# Tuning an antibody against a DUF2750 protein

The target is a DUF2750 domain-containing protein from Alteromonadaceae: MTQTFSDLIAMDAEQRAEYTFTALLSQGQLWGLTQKAVWAMLSAEGDACTPLFPDQQTAQHWSDVHFPGAKARAISLDELQNTLFSQWQPDEVMLMLFPVVREEDAIVVKIDEMQQAIAEEQAR

The starting antibody Fv, numbered sequentially along each chain, is: VH: QVQLVQSGAEVKKPGSSVKVSCKASGGTFRNLVFSWVRQAPGQGLEWMGRIKVSSGRTNYAQKFQGRVTITADESTSTAYMELSSLRSEDTAVYYCASDDEEDKYVFNYFGIWGQGTMVTVSS VL: DIQMTQSPSSLSASVGDRVTITCRASQGNEWPGAWYQQKPGKAPKLLIYDFISLHTGVPSRFSGSGSGTDFTFTISSLQPEDIATYYCQQKHNAIYTFGGGTKVEIK

Co-folded model of the target and the binder:
């Protein structure tokens, strides 16, 4: 792992999404945000999105601006696939991949799209 | 500020169906999730099901699966709950309830309630 | 569907007393618990969400706590206007469940 925090947050939205996906598969985990033991959700036009990050520092840095009081929480690949996706999918929760403070844009994906991407990469 | 106004009381015979309406005003109807909760006389609250208006997706409590249908009509800003094959134990006040649009934890609880609709099922 | 066990089913206390109500979920909760107040003939009113957060306009004598499957609701100093039935509520996989209710009365 050769990239610094500054290198990561300087990436564009597509690069950040790809980096986060790669981190999930290579490190076996992602980071989400919780407040009072509840996953942070953003609401836009009746849809819920939960932000996910490649590491604790990127998660906490964004949270300190946009979700004060939330804490970064590690999510293993197993927990993501076998627990959280099943909890989130009935509400049609979407995954916001690695938002950053400096810009509003981030890649947002559906849970089934993420599940398919994981399955395809694991089959290689 | 969202407000929910429900249709009036109904008296039904066993075996029939009832359809209760819930008209929303204020807020943006498409962004709402509507739940239906009933309360038999002297009893507690019982969640029946919900609809997410933006997608049309519904979820129902296992007890009511197959008898309840929840719909929404964006053109009239109205949600509906239809309960079929009525029995005397379906006598209850039926509430519609929705999430608070201002909440960061959408879909988790019911910040806004209708006034309730009494449905009486008797021979 | 999960089950919520709320206790006690009723209680009687004096003005100024500390009142405690508990709920237990049958399975782990990934979503916050909530507490509602219902007065006779009225719709329920949300008091507490996310275990400890007070809804707008709710007096500070009301509080909540808990984690995992266990939730506690407290009125620090019972007032006459607090006579009501209180319900806990949880959500799991887009299915909502209420506790059985606790009727609070003044001695």
């Amino acid at each position: 792992m050769t990239q610094t925090f500054s290198d990561l947050i300087a990436m564009d939205a597509e690069q950040r999404a790809e980096y986060t996906f790669t981190a999930l598969l290579s490190q076996g985990q992602l980071w989400g945000l919780t407040q009072k033991a509840v996953w942070a959700m953003l609401s836009a036009e009746g849809d819920a999105c939960t932000p996910l990050f490649p590491d604790q520092q990127t998660a906490q840095h964004w949270s300190d601006v946009h979700f004060p009081g939330a804490k970064a929480r590690a999510i293993s690949l197993d927990e993501l696939q076998n627990t959280l996706f099943s909890q989130w999918q009935p509400d049609e929760v979407m995954l916001m991949l690695f938002p950053v403070v400096r810009e509003e844009d981030a890649i947002v994906v559906k849970i089934d799209e993420m599940q398919q991407a994981i399955a395809e990469e694991q089959a290689r | 500020q969202v407000q929910l106004v429900q249709s009036g009381a109904e008296v039904k015979k066993p075996g029939s169906s009832v359809k209760v309406s819930c008209k929303a005003s204020g807020g943006t109807f498409r962004n709402l999730v509507f739940s239906w909760v009933r309360q038999a006389p002297g009893q507690g609250l019982e969640w029946m099901g919900r609809i997410k208006v933006s997608s049309g997706r519904t979820n129902y409590a296992q007890k009511f699966q197959g008898r309840v249908t929840i719909t929404a009509d964006e053109s009239t800003s109205t949600a509906y709950m239809e309960l079929s094959s009525l029995r005397s134990e379906d006598t209850a006040v039926y509430y519609c309830a929705s999430d608070d649009e201002e909440d960061k934890y959408v879909f988790n609880y019911f910040g806004i309630w209708g006034q309730g609709t009494m449905v009486t099922v008797s021979s | 569907d999960i089950q919520m066990t709320q206790s006690p089913s009723s209680l009687s206390a004096s003005v100024g007393d500390r009142v405690t109500i508990t709920c237990r979920a049958s399975q782990g909760n990934e979503w916050p618990g909530a507490w509602y107040q219902q007065k006779p003939g009225k719709a329920p009113k949300l008091l507490i969400y996310d275990f400890i957060s007070l809804h707008t306009g709710v007096p500070s004598r009301f509080s909540g706590s808990g984690s995992g499957t266990d939730f506690t609701f407290t009125i620090s100093s019972l007032q006459p206007e607090d006579i009501a039935t209180y319900y806990c509520q949880q959500k799991h996989n887009a299915i909502y469940t209420f506790g059985g209710g606790t009727k609070v009365e003044i001695k």

All structures and binding changes here are computer predictions, not laboratory measurements.

## 1. Heavy R50Y / light W31H

What do heavy R50Y / light W31H do to the starting antibody, our first reference? The design underperforms badly in silico and is dropped.

In the reference, heavy Arg50 in CDR-H2 forms a salt bridge with target Asp91 and hydrogen-bonds to the backbone of target Pro90. Light Trp31 in CDR-L1 rests against target Met41. The mutations remove a positive charge and shrink an aromatic ring system, but the new complex is too uncertain to show which matters.

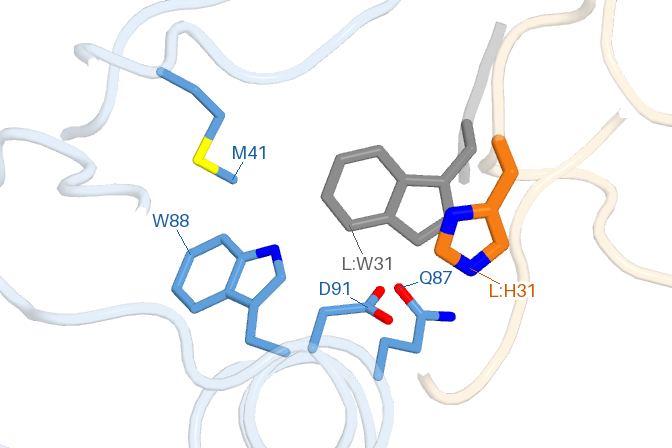
Light W31H near target Met41, Gln87, Trp88 and Asp91, with the old side chain gray, the new one orange and the target's residues blue. In every panel, a dashed line is a polar contact in that particular model; some don't hold up in repeat predictions, and the text doesn't count them.

## 2. Heavy R57T / light W31F

How does the antibody take heavy R57T / light W31F? It roughly ties the reference, which stays.

Heavy Arg57 in CDR-H2 lies against target Pro90 and Glu92. Threonine gives up the proline but hydrogen-bonds to the glutamate, perhaps in compensation. Light Phe31 leaves target Met41 and only grazes target Gln87. Neither original side chain appears essential.

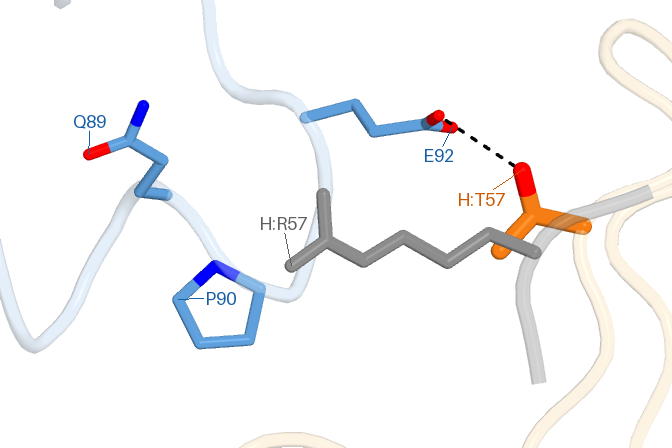
Heavy R57T beside target Gln89, Pro90 and Glu92.

## 3. Heavy N108F / light E30N

Do heavy N108F / light E30N make a difference? The predicted result is about level, and neither is kept.

In CDR-H3, heavy Asn108 hardly reaches target Val38, whereas phenylalanine presses against target Ala48 and Asp91. Light Asn30 loses most of the glutamate's contact with target Gln87. The antibody also shifts, and heavy Tyr105 trades target Val38 for Phe67. Gains and losses may cancel.

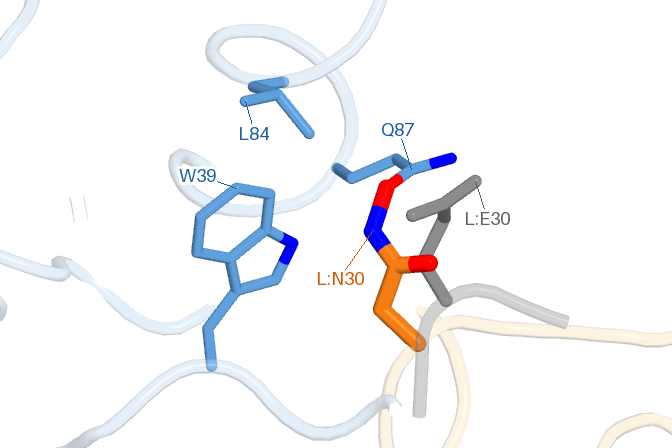
Light E30N with target Trp39, Leu84 and Gln87.

## 4. Heavy S55V / light I52K

What follows from heavy S55V / light I52K? This design underperforms the reference by a wide margin in silico and is set aside.

Heavy Ser55 in CDR-H2 hydrogen-bonds to target Glu92, which valine's side chain cannot do. Light Ile52 in CDR-L2 touches target Lys36, so a lysine here could bring like charges together. Both explanations are tentative, since no reliable binding arrangement emerges.

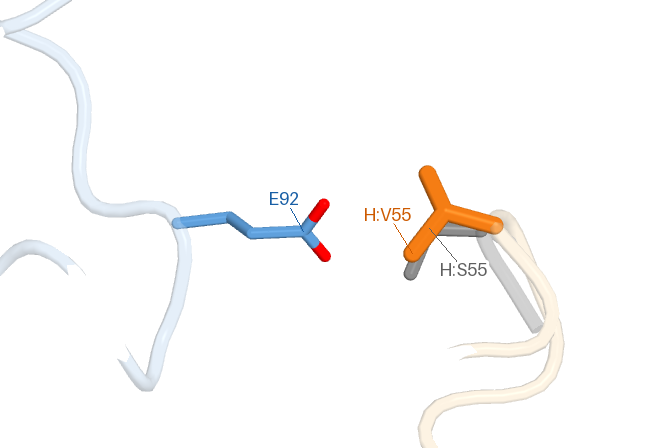
Heavy S55V near target Glu92, with the variant laid onto the earlier design's pose.

## 5. Heavy S54K / N108F

What if heavy N108F comes paired with heavy S54K? The pair outperforms in silico, and this design becomes the reference.

Heavy Ser54 only skims the target's acidic Glu45–Asp47 loop. The longer, positive lysine forms a salt bridge with target Asp47 and hydrogen-bonds to the backbone of target Glu45. Heavy Phe108 settles against target Met41, Ala48 and Asp91.

As the antibody shifts, heavy Lys104 pairs its backbone with that of target Ser43, and heavy Tyr105 bonds to the backbone of target His66, although some earlier contacts lapse. Since N108F brings no net gain in design 3, the lysine plausibly contributes, alone or in concert with it.

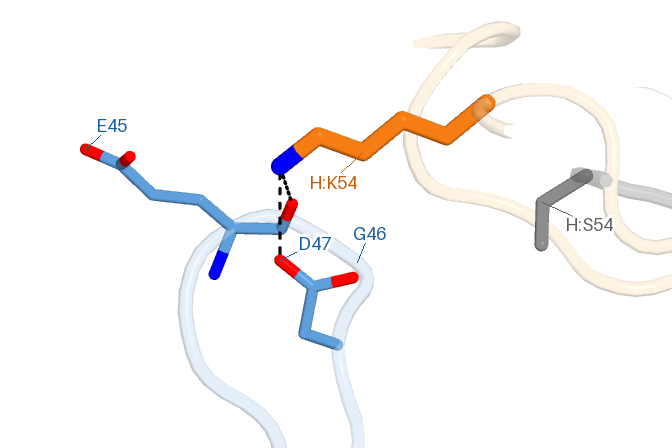
Heavy S54K beside target Glu45, Gly46 and Asp47.

## 6. Heavy R50Y / Y105G

How does the new reference respond to heavy R50Y / Y105G? The design underperforms in silico, so both mutations are discarded.

Heavy Tyr50 finds no lasting contact to replace the salt bridge with target Asp91. Heavy Gly105, with no side chain, gives up tyrosine's packing against target Leu42 and Phe67 and its hydrogen bond to target His66. The backbone pairing of neighboring heavy Lys104 also disappears. Either mutation could be responsible.

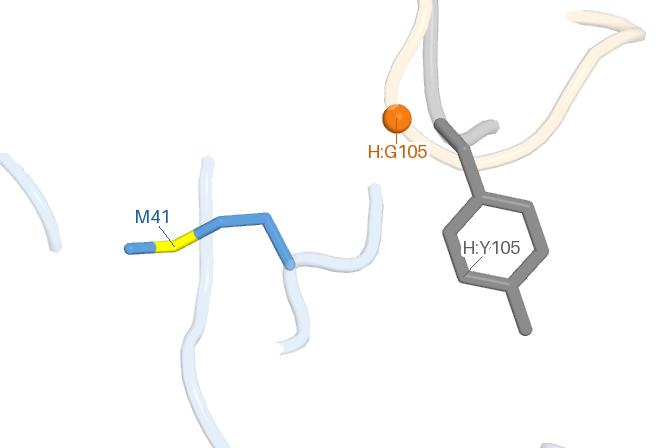
Heavy Y105G near target Met41, with the old binder laid onto the new pose.

## 7. Heavy K52G / light F51Y

Where do heavy K52G / light F51Y leave the antibody? It underperforms sharply in silico, and the reference stands.

Heavy Lys52 in CDR-H2 forms salt bridges with target Asp47 and Glu92. Glycine offers nothing in return, and heavy Arg50 and Ser55 lose their own bonds to the target. This suggests that the lysine anchors the loop on the acidic surface. However, light Tyr51 in CDR-L2 also loses phenylalanine's contact with target Val38 and may share the blame.

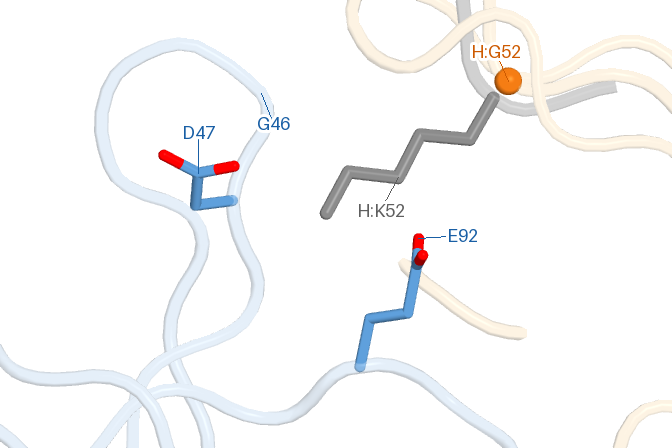
Heavy K52G with target Gly46, Asp47 and Glu92.

## 8. Heavy R57Y / light A94M

What comes of heavy R57Y / light A94M? The result underperforms the reference in silico and goes no further.

Heavy Tyr57 touches target Glu92, as arginine does. In CDR-L3, light Ala94 sits against target Pro90, but the longer methionine meets target Asp91 instead. Heavy Arg50 switches its salt bridge from target Asp91 to Glu92, and heavy Ser55 loses its hydrogen bond. Added bulk may be disturbing this polar network.

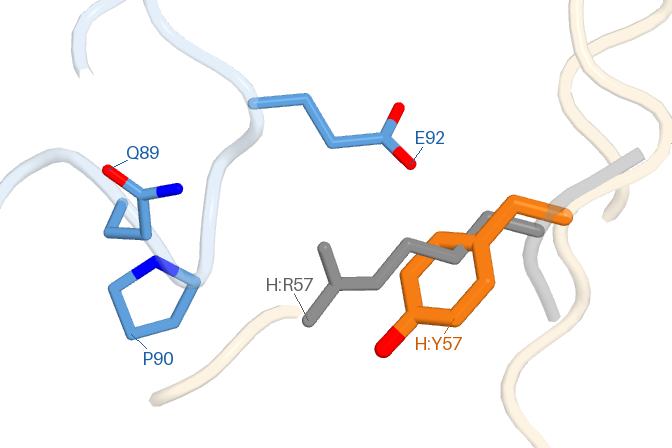
Heavy R57Y beside target Gln89, Pro90 and Glu92.

## 9. Light P32T / F51V

Does the prediction move with light P32T / F51V? It holds about steady, leaving the reference in place.

Light Pro32 in CDR-L1 and light Phe51 both lean on target Val38. Threonine loses that contact and valine keeps only a trace, while light Asp50 takes it up. The original packing thus seems replaceable, which hints that heavy K52G is the costlier mutation in design 7.

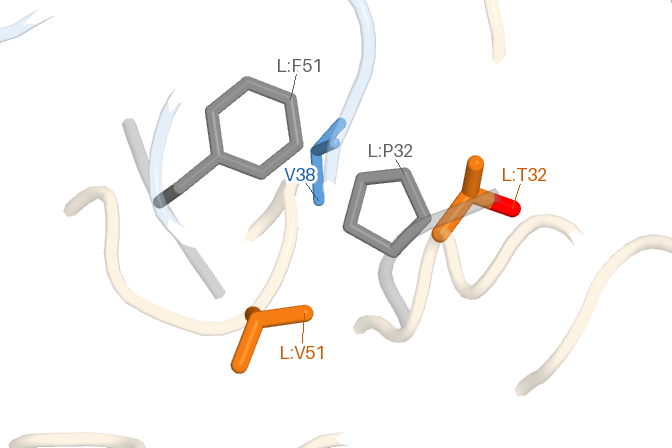
Light F51V and P32T around target Val38, with the old binder laid onto the new pose.

## 10. Light P32Y / K91H

How about light P32Y / K91H? This design outperforms in silico and takes over as the reference.

Light Tyr32 keeps proline's contact with target Val38, extends to target Met41 and hydrogen-bonds to the backbone of target Trp39. An aromatic ring tipped with a hydroxyl suits such a mix of nonpolar side chains and accessible backbone. In CDR-L3, light His91 replaces lysine's salt bridge to target Asp91 with a hydrogen bond. Light Ile52, Ser67 and Asn93 gain contacts too. The tyrosine is an appealing explanation, but it is not tested alone.

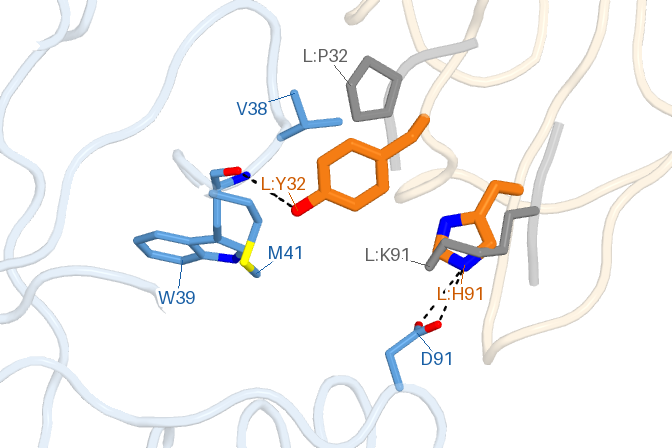
Light P32Y and K91H with target Val38, Trp39, Met41 and Asp91.

## 11. Heavy D99N / light N93Q

What is the effect of heavy D99N / light N93Q? Together they outperform in silico, and both pass into the new reference.

Light Gln93 in CDR-L3, one methylene longer than asparagine, keeps target Pro90 and also reaches target Gln87. Heavy Asn31 in CDR-H1 regains a hydrogen bond to the backbone of target Gly46. Heavy position 99 in CDR-H3 has no persistent target contact before or after. Removing its negative charge might help against an acidic target, though the contacts cannot show this.

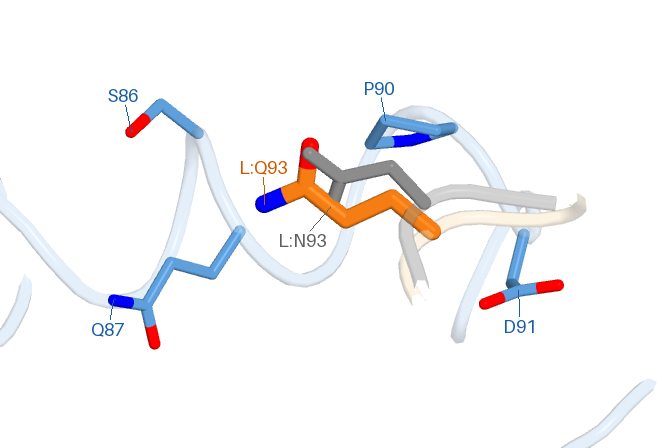
Light N93Q near target Ser86, Gln87, Pro90 and Asp91.

## 12. Heavy R50Q / light S53N

Do heavy R50Q / light S53N tip the balance? The design performs on a par with the reference and is not adopted.

Light Asn53 in CDR-L2 preserves serine's hydrogen bond to target Gln35. Heavy Gln50 gives up the salt bridge with target Asp91, which therefore looks dispensable here. The setbacks in designs 1 and 6 may owe more to tyrosine's bulk or the accompanying mutations than to the lost charge.

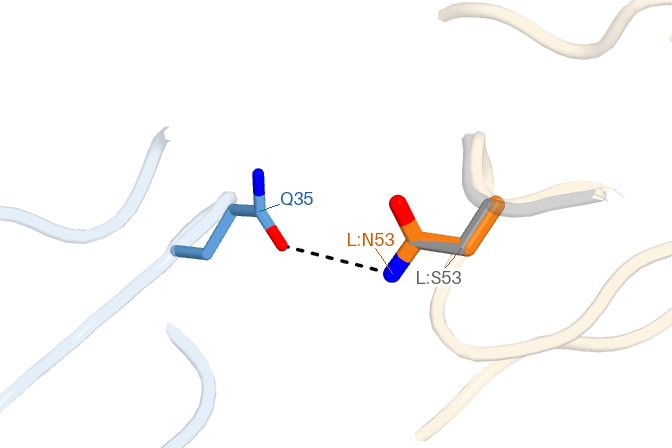
Light S53N beside target Gln35.

## 13. Heavy R57F / Y105D

How do heavy R57F / Y105D fare? They underperform heavily in silico, and the reference is unchanged.

Heavy Phe57 lies against target Pro90 and Glu92 much as arginine does. Heavy Asp105, however, loses tyrosine's hold on target His66, barely brushes target Phe67 and adds negative charge near an acidic protein. Light Tyr32 also loses its hydrogen bond. With design 6, this points to heavy Tyr105 as important, though a cost from the ring at heavy position 57 remains possible.

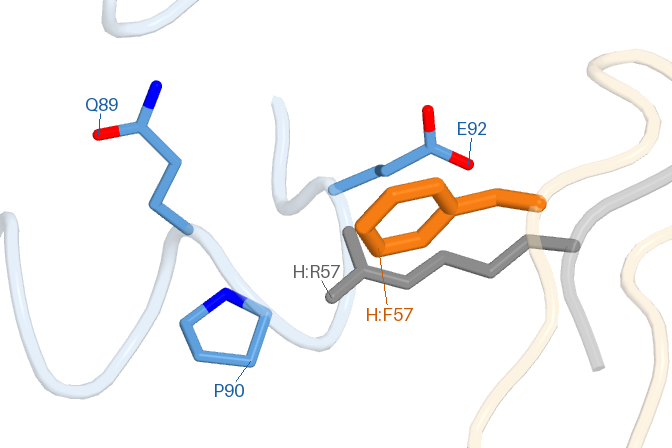
Heavy R57F with target Gln89, Pro90 and Glu92.

## 14. Heavy F108N / light Q93N

What happens when heavy F108N / light Q93N restore the original asparagines? The design greatly underperforms in silico and is dropped.

Heavy Asn108 loses the ring's packing against target Met41 and Asp91 and scarcely meets target Ala48. Light Asn93 no longer reaches target Gln87. Hydrogen bonds from heavy Asn31 and light Tyr32 vanish as well, so the larger side chains may help seat the whole antibody. Their separate shares remain unknown.

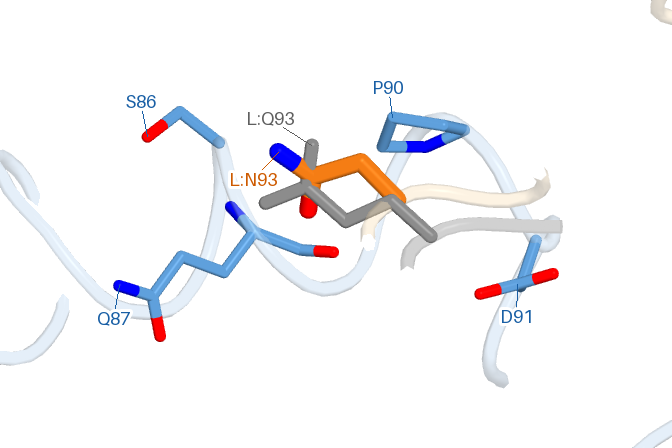
Light Q93N near target Ser86, Gln87, Pro90 and Asp91.

## What the predictions favor

Design 11 is the best overall and far outperforms the starting antibody in silico, with a confidently modelled interface. It carries heavy S54K / D99N / N108F and light P32Y / K91H / N93Q: VH: QVQLVQSGAEVKKPGSSVKVSCKASGGTFRNLVFSWVRQAPGQGLEWMGRIKVKSGRTNYAQKFQGRVTITADESTSTAYMELSSLRSEDTAVYYCASNDEEDKYVFFYFGIWGQGTMVTVSS VL: DIQMTQSPSSLSASVGDRVTITCRASQGNEWYGAWYQQKPGKAPKLLIYDFISLHTGVPSRFSGSGSGTDFTFTISSLQPEDIATYYCQQHHQAIYTFGGGTKVEIK

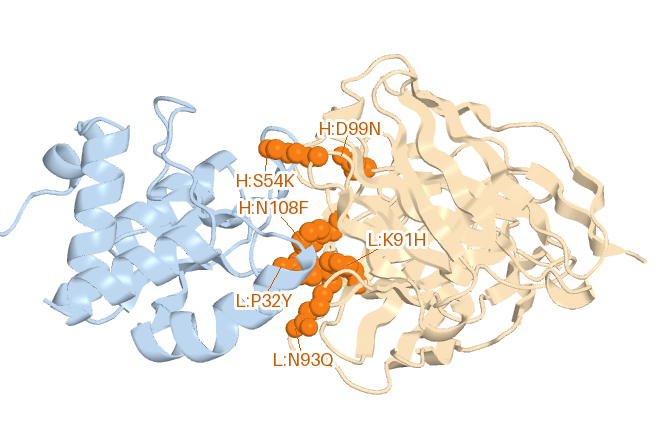
The final complex, with the target pale blue, the antibody pale orange and the side chains that differ from the start as orange spheres.

Because mutations come in pairs, individual preferences are inferences. Against target Asp47 and Glu92, the predictions favor lysines at heavy 52 and 54, supported by a hydrogen-bonding serine at heavy 55. They also favor aromatic side chains: heavy Tyr105 against target His66 and Phe67, heavy Phe108 against target Met41 and Ala48, and light Tyr32 against target Val38 and the Trp39 backbone.

Along target Gln87, Pro90 and Asp91, the preferred combination is polar light His91 and Gln93 beside a small light Ala94. Heavy 50 appears to tolerate glutamine, heavy 57 threonine and light 53 asparagine.

The predictions argue against stripping heavy Lys52 or shrinking heavy Tyr105 or Phe108. More tentatively, they disfavor aromatic rings at heavy 50 or 57, methionine at light 94 and a positive charge facing target Lys36.